Researcher: The target is shikimate kinase from an unclassified Candidatus Omnitrophota organism, possibly just one domain of it: MKNIYLVGFMGTGKTTVGKLLSQSLNKRFVETDELIEKREGKKIVDIFAHYGEPYFRKVEKEVLRKVANQSDLVVSCGGGIVIDEENVRLLKTTGVMICLTADVECIYERTKKYTHRPLLNVDDPIKRIKELILKREPFYKKADYFVDTSLLSCEEVVKKIVEILKDAQIIPNSS

The starting binder is a nanobody of 113 residues: QVQLQESGGGLVQPGGSLRLSCAASGTTIRYKAMGWYRQAPGKERELVASIASASYIEYAESVEGRFTISRDNVKNTLYLQMNSLKPEDTAMYYCRDRSSQSWGQGTQVTVSS

Modelled complex:
Amino acid sequence: MKNIYLVGFMGTGKTTVGKLLSQSLNKRFVETDELIEKREGKKIVDIFAHYGEPYFRKVEKEVLRKVANQSDLVVSCGGGIVIDEENVRLLKTTGVMICLTADVECIYERTKKYTHRPLLNVDDPIKRIKELILKREPFYKKADYFVDTSLLSCEEVVKKIVEILKDAQIIPNSS
Amino acid sequence: QVQLQESGGGLVQPGGSLRLSCAASGTTIRYKAMGWYRQAPGKERELVASIASASYIEYAESVEGRFTISRDNVKNTLYLQMNSLKPEDTAMYYCRDRSSQSWGQGTQVTVSS
């Protein structure tokens, strides 16, 4: 089975949906941000604080390349992974790239409890979310498929992803 | 294979309306990034409208407020409602499945008196 890459801004539910999807498909689940933290021995916020975003993006690219050399994975991709066009090409050539979307209010409500995320620890997080979405939108639009999560449970999102995978002939239509 | 079949083009007077259709087969368009593009003689093909999800709909500045993109998931069909048509809207109009980079064959829209 080709890899299934979940992309999208933080707060769209990639990790929770990814875990449920992997359980539904009986496939392995990986999260690129966790792999980065394991490799670096530091939390994402500390990597940003000590080494900066350019270093984080370099490590992220290296981690993604190792993930992409494997198969049969459900992958929760870090929210900024799509900024690099080589990363996007790798996702699309080694698997199916599914973008989870949500409106700005939904993202803010889902993420405001987790103030330790380095890109949202600012004076006006709504404005920052809008800025980051606008900056990343051209790259997210390169995804193969899109699922709006704004008004759906994680289980409902997984069901829609399964429909996508059957339509794309990634999994059998009869199952 | 993904196949896209445009229809609904034709000759119309300025200020008139047309609805373009793009019937898709070999894929379900419900979850895909779909778009309408147009190409006038001697010009580059340009984006007119796109839809990826309810949160991701775009229009070219020149058609905003006059054209509406939509889709019917039951009929597996993409639409472009074109109102208040102008001579500069004259072009071959193409449907595109942006995920597979597939194009339709096009349908001609001609706006003239």

Where on the target does it sit?

Modeller: The site includes the target's strand residues Thr101 and Tyr145 through Asp148, helix residues such as Glu137, Lys141, Lys160 and Glu163, and loop residues such as Asp103, Asp144 and Ser150. Numbering is sequential along each chain, with no antibody scheme. Every structure and binding outcome here is computed, with no measurement behind it.

Researcher: What does S53T, in CDR2, do?

Modeller: It is expected to help. The binder's Ser53 only grazes the target, whereas threonine rests against target Phe146 and Asp148. Its extra methyl group probably fills a little space beside the strand. This candidate becomes the incumbent, the design on which further swaps are made and against which they are judged.

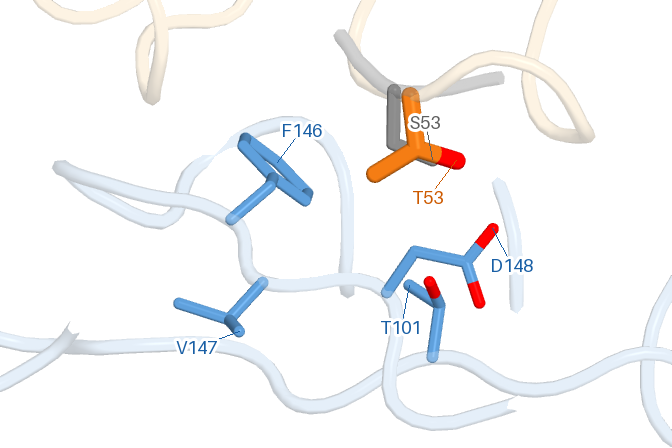
S53T beside target Thr101, Phe146, Val147 and Asp148, with the old side chain gray, the new one orange and target residues blue. Each close-up shows one of several predicted models, with close polar atoms joined by dashes; the text counts only contacts that most of the models share.

Researcher: What about Y56H with E58Y, also in CDR2?

Modeller: The modelled interaction gets weaker, so neither is kept. Binder Tyr56 lies against target Glu137 and Phe146, while histidine meets only Thr101. Binder Glu58, although close to the like-charged target Glu137, forms a salt bridge with Lys141, and tyrosine there finds no lasting partner. Either change could account for the loss.

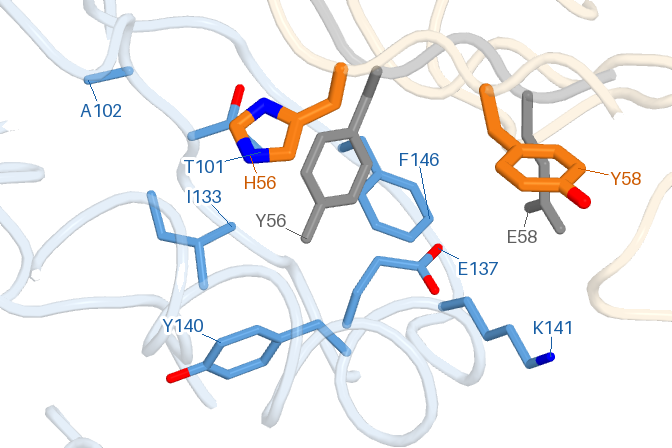
Y56H and E58Y with target Thr101, Glu137, Lys141 and Phe146.

Researcher: In CDR3, how do R98F and S99K fare?

Modeller: They bring a predicted gain and join the incumbent. Phenylalanine at binder position 98 hardly reaches target Lys141, but it removes a positive charge from beside that lysine. Binder Lys99 gives up a backbone hydrogen bond to target Lys92, adding a salt bridge with Asp144 and contact with Tyr145. CDR2 also gains contacts. Better charge matching is a plausible reason, though neither swap can be credited alone.

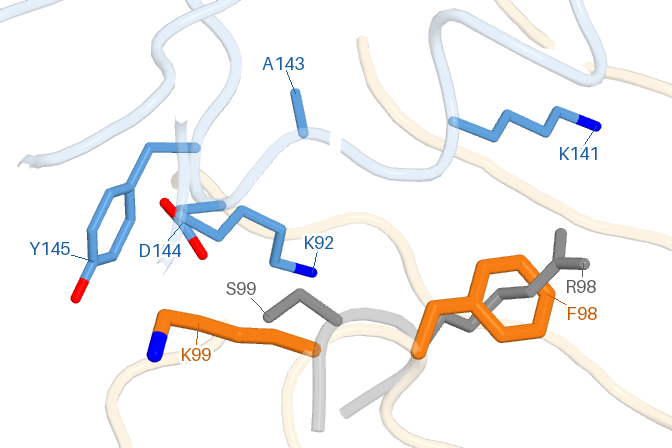
R98F and S99K with target Lys92, Lys141, Asp144 and Tyr145.

Researcher: And S55R, in CDR2?

Modeller: That candidate is predicted to bind much more weakly and is dropped. Binder Ser55 hydrogen-bonds to target Asp148, Ser150 and the backbone of Asp103. Arginine trades these bonds for a salt bridge with Asp103, and contacts shift elsewhere. A long side chain apparently cannot replace a short, well-placed hydroxyl here, even with a complementary charge.

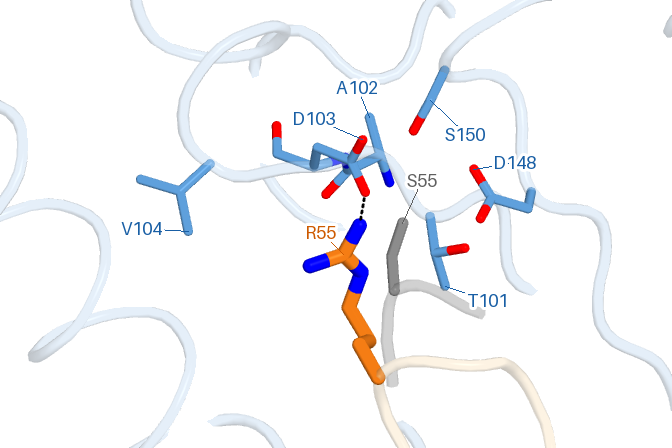
S55R among target Ala102, Asp103, Asp148 and Ser150.

Researcher: What happens with Y31E, in CDR1?

Modeller: A large predicted loss, so the incumbent stands. Binder Tyr31 lies against target Tyr145, Lys160 and Ile164 and hydrogen-bonds to Glu163. Glutamate keeps the backbone pairing with target Phe146, but otherwise touches only Ile164. It probably lacks the broad surface that lets the ring span strand and helix.

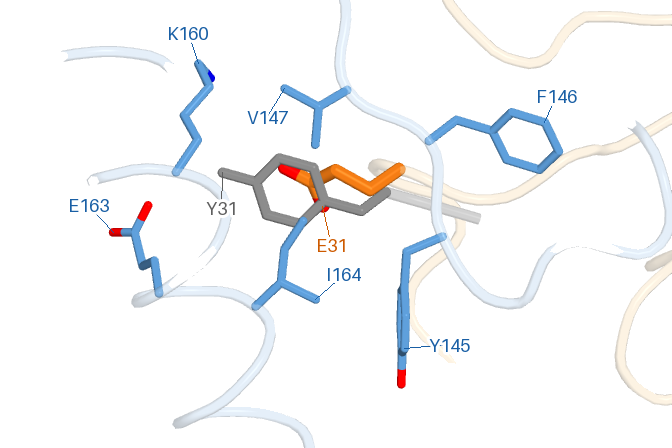
Y31E with target Tyr145, Phe146, Lys160, Glu163 and Ile164.

Researcher: How about its neighbours, K32R and A33L?

Modeller: The modelled interaction gets stronger, and both are carried forward. Binder Arg32 contacts target Tyr145 just as lysine does. Binder Leu33 keeps alanine's contact with target Phe146 and extends to Lys141. The added packing may outweigh a few contacts lost around CDR2, but the two swaps are not separated.

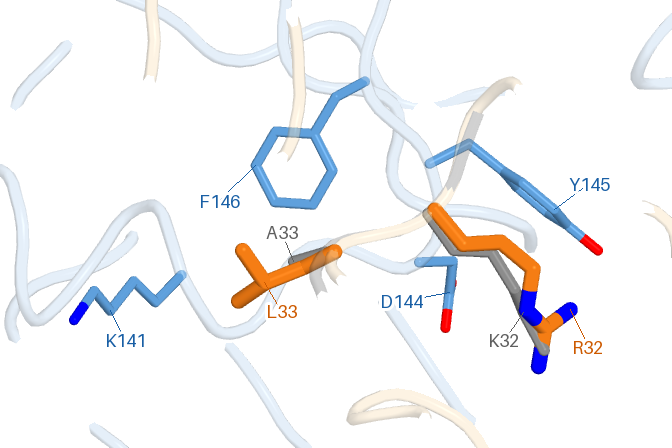
K32R and A33L with target Lys141, Asp144, Tyr145 and Phe146.

Researcher: What if R30K in CDR1 is paired with S55G in CDR2?

Modeller: That is expected to hurt badly, and the incumbent stays. This candidate cannot be placed reliably on the target, so its contacts cannot explain the result. Chemically, lysine preserves the charge at binder position 30, while glycine removes the hydrogen-bonding hydroxyl at 55 and may loosen the loop. That makes S55G a suspect, but no more.

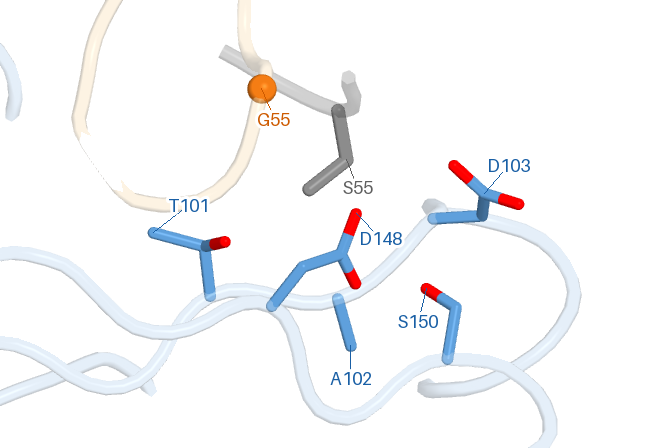
S55G, laid onto the earlier design's pose, with target Thr101, Asp103, Asp148 and Ser150.

Researcher: And T53D with S55A, both in CDR2?

Modeller: The modelled interaction gets far weaker, so both are discarded. In the incumbent, Thr53 hydrogen-bonds to target Thr101 and lies along Phe146, Val147 and Asp148. Aspartate retains only the contact with Asp148, itself an acid. Alanine at binder position 55 loses serine's hydrogen bonds and merely brushes the target. Both swaps plausibly contribute.

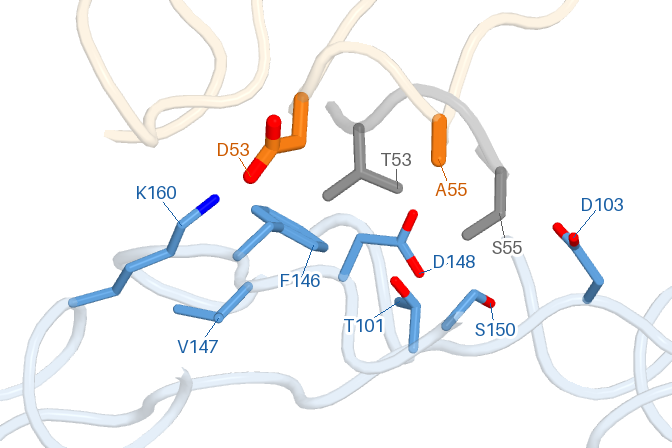
T53D and S55A with target Thr101, Asp103, Phe146, Val147 and Asp148.

Researcher: What does Y56M do in that loop?

Modeller: This candidate is predicted to bind more tightly and becomes the incumbent. Binder Tyr56 contacts target Thr101, Glu137 and Phe146 and hydrogen-bonds to the Glu137 backbone. Methionine loses that bond but keeps the packing and adds target Tyr140 and Lys141. A flexible, nonpolar chain seems to fit between helix and strand better than a rigid ring.

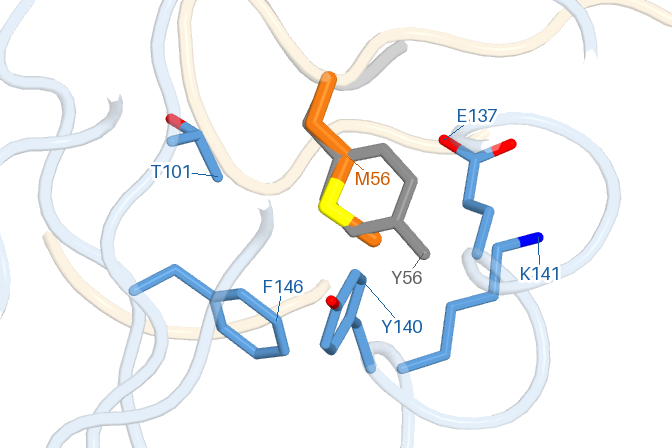
Y56M with target Thr101, Glu137, Tyr140, Lys141 and Phe146.

Researcher: How does K99I, in CDR3, compare?

Modeller: It is a predicted loss, so lysine stays. Isoleucine still touches target Asp144, but it cannot form the salt bridge and no longer reaches Tyr145. This suggests that lysine's charge, its length or both are useful here.

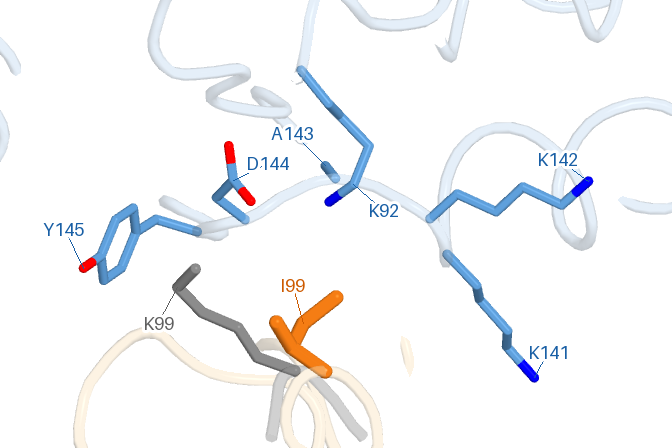
K99I near target Lys141, Asp144 and Tyr145.

Researcher: What about S55D, in CDR2?

Modeller: It is expected to hurt and is not kept. Aspartate preserves hydrogen bonds to target Ser150 and the Asp103 backbone, but loses those to Asp148. It also puts a negative charge beside both target aspartates, so repulsion is a likely part of the cost.

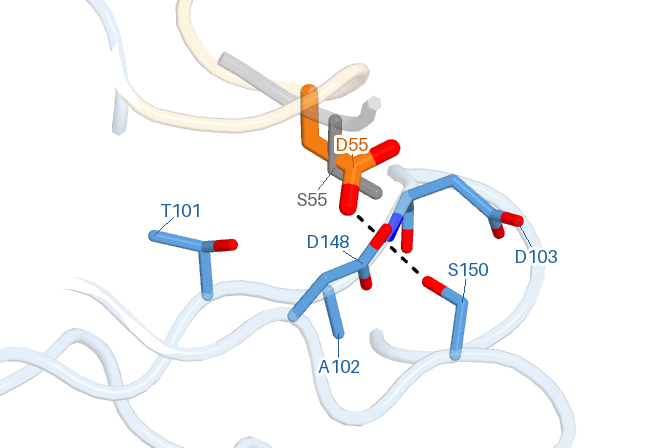
S55D with target Ala102, Asp103, Asp148 and Ser150.

Researcher: And L33F in CDR1 together with S55N?

Modeller: That candidate is predicted to bind more weakly, leaving the incumbent in place. Binder Phe33 meets target Lys141 and Phe146 as leucine does. Binder Asn55 hydrogen-bonds to target Thr101, Asp103, Asp148 and Ser150, although its backbone no longer bonds to Asp148, and binder Thr53 loses its bond there too. With so much retained, the contacts do not clearly explain the loss.

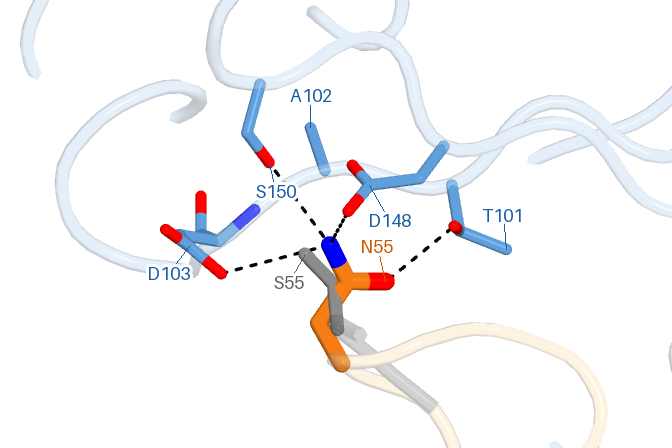
S55N with target Thr101, Asp103, Asp148 and Ser150.

Researcher: What comes of A52Y, in CDR2?

Modeller: A large predicted loss, so alanine stays. Tyrosine keeps alanine's contact with target Phe146, reaches Lys141 and hydrogen-bonds to Glu137, which looks attractive locally. However, binder Tyr31, Thr53 and Ser55 each lose a contact. The bulky ring may be disturbing how the rest of the interface sits.

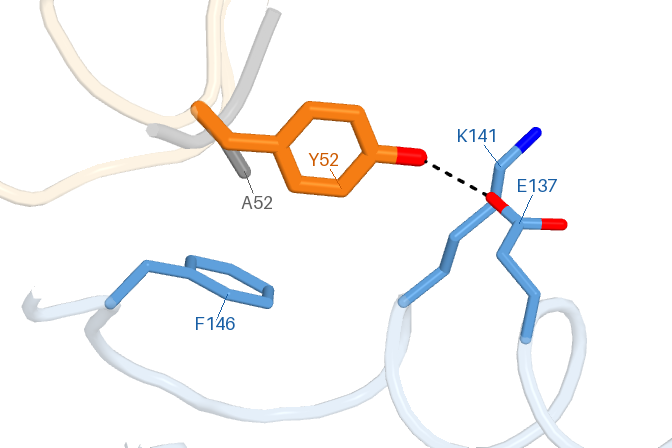
A52Y with target Glu137, Lys141 and Phe146.

Researcher: How do R30G and Y31K fare in CDR1?

Modeller: The modelled interaction gets much weaker, and neither is kept. Glycine loses binder Arg30's salt bridge with target Glu163. Binder Lys31 keeps the backbone pairing with target Phe146, but loses Tyr145 and Glu163 and brings a positive charge next to Lys160. Together with Y31E, this points to the value of the tyrosine, though glycine may add to the cost.

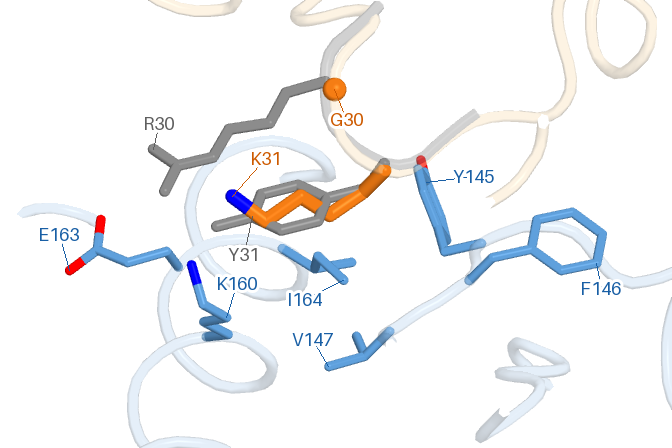
R30G and Y31K with target Tyr145, Phe146, Lys160, Glu163 and Ile164.

Researcher: What about R30T by itself?

Modeller: Predicted binding is essentially unchanged, and the incumbent keeps Arg30. Arginine forms a salt bridge with target Glu163 but also sits near the positive Lys160, while threonine makes no consistent contact. Perhaps the lost attraction and the relieved repulsion roughly cancel.

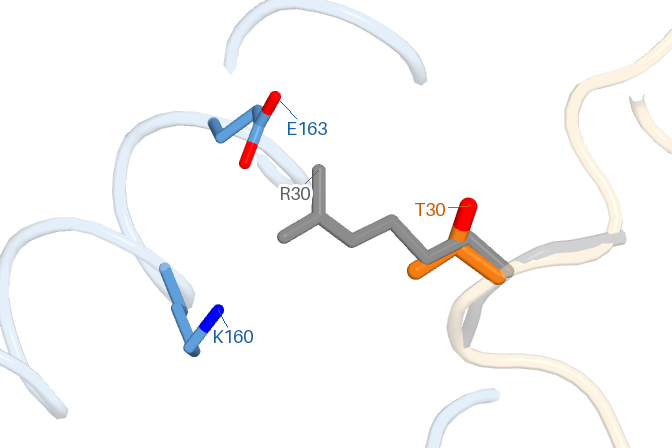
R30T with target Lys160 and Glu163.

Researcher: And A54I, in CDR2?

Modeller: The modelled interaction stays about level, so the swap is not adopted. Isoleucine settles against target Asp148, which alanine only skims. Meanwhile binder Thr53 and Ser55 each lose a hydrogen bond to that aspartate, which may offset the new packing.

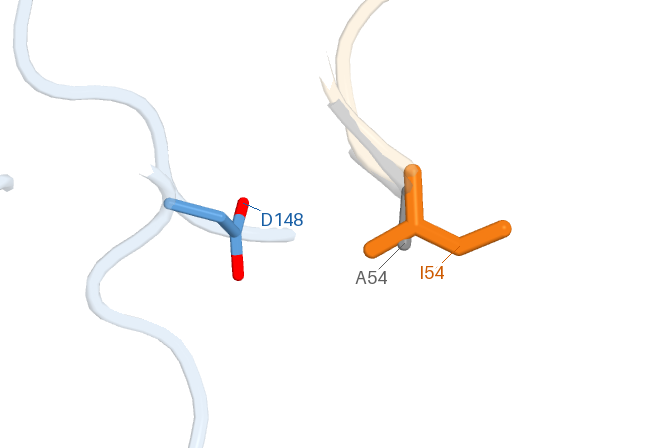
A54I beside target Asp148.

Researcher: What does R30L do in combination with S55G?

Modeller: The pair is predicted to bind far more weakly and is rejected. Binder Leu30 loses the salt bridge with target Glu163 and finds no stable replacement. Binder Gly55 loses the hydrogen bonds to target Asp103, Asp148 and Ser150, and binder Thr53 also sheds contacts. Since R30T removes the same salt bridge at little cost, glycine is the likelier cause.

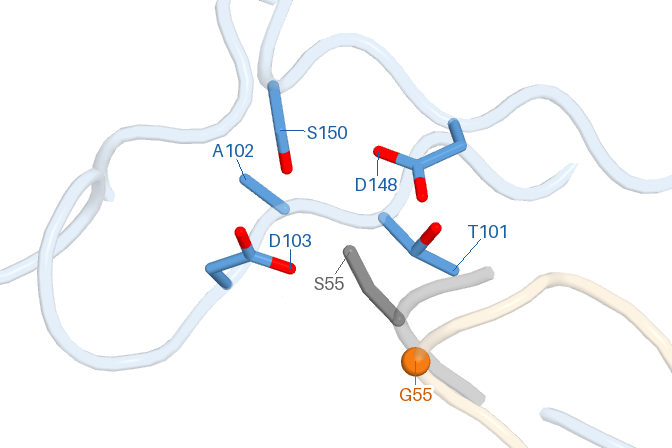
S55G with target Ala102, Asp103, Asp148 and Ser150.

Researcher: Which design is best overall?

Modeller: The incumbent carrying K32R, A33L, S53T, Y56M, R98F and S99K. It is predicted to bind far more tightly than the start, with a confidently modelled interface: QVQLQESGGGLVQPGGSLRLSCAASGTTIRYRLMGWYRQAPGKERELVASIATASMIEYAESVEGRFTISRDNVKNTLYLQMNSLKPEDTAMYYCRDFKSQSWGQGTQVTVSS

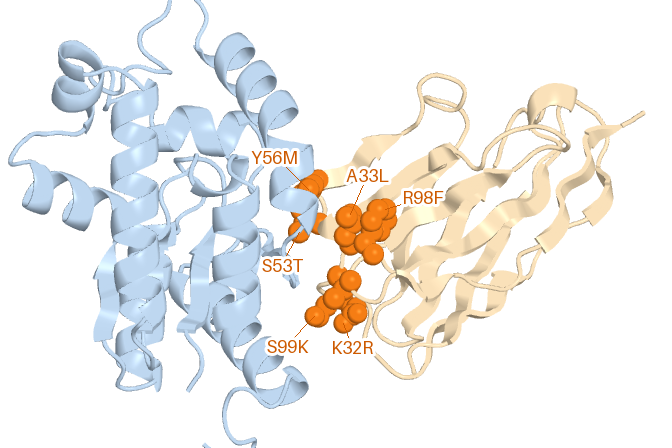
The whole final complex, with the target pale blue, the binder pale orange and side chains that differ from the start as orange spheres.

Researcher: So what does this target want from a binder?

Modeller: The predictions favor covering the target strand from Tyr145 to Asp148 and reaching the helices beside it. In CDR1, that means tyrosine at 31, pairing its backbone with target Phe146 and offering a broad ring, alongside arginine at 32 and leucine at 33, which are supported only as a pair. Position 30 tolerates at least threonine.

In CDR2, they favor a small residue at 52, threonine at 53, a flexible nonpolar chain at 56 and serine at 55, whose hydroxyl fits among target Asp103, Asp148 and Ser150. Binder Glu58 pairs with target Lys141, though its own contribution is not isolated. In CDR3, they favor lysine at 99, facing target Asp144.

They argue against glutamate or lysine at binder position 31, a bulky ring at 52, and replacing Ser55, since every candidate that does so is a predicted loss. A new salt bridge or extra packing seems to offer little when it disturbs the hydrogen bonds around target Asp148.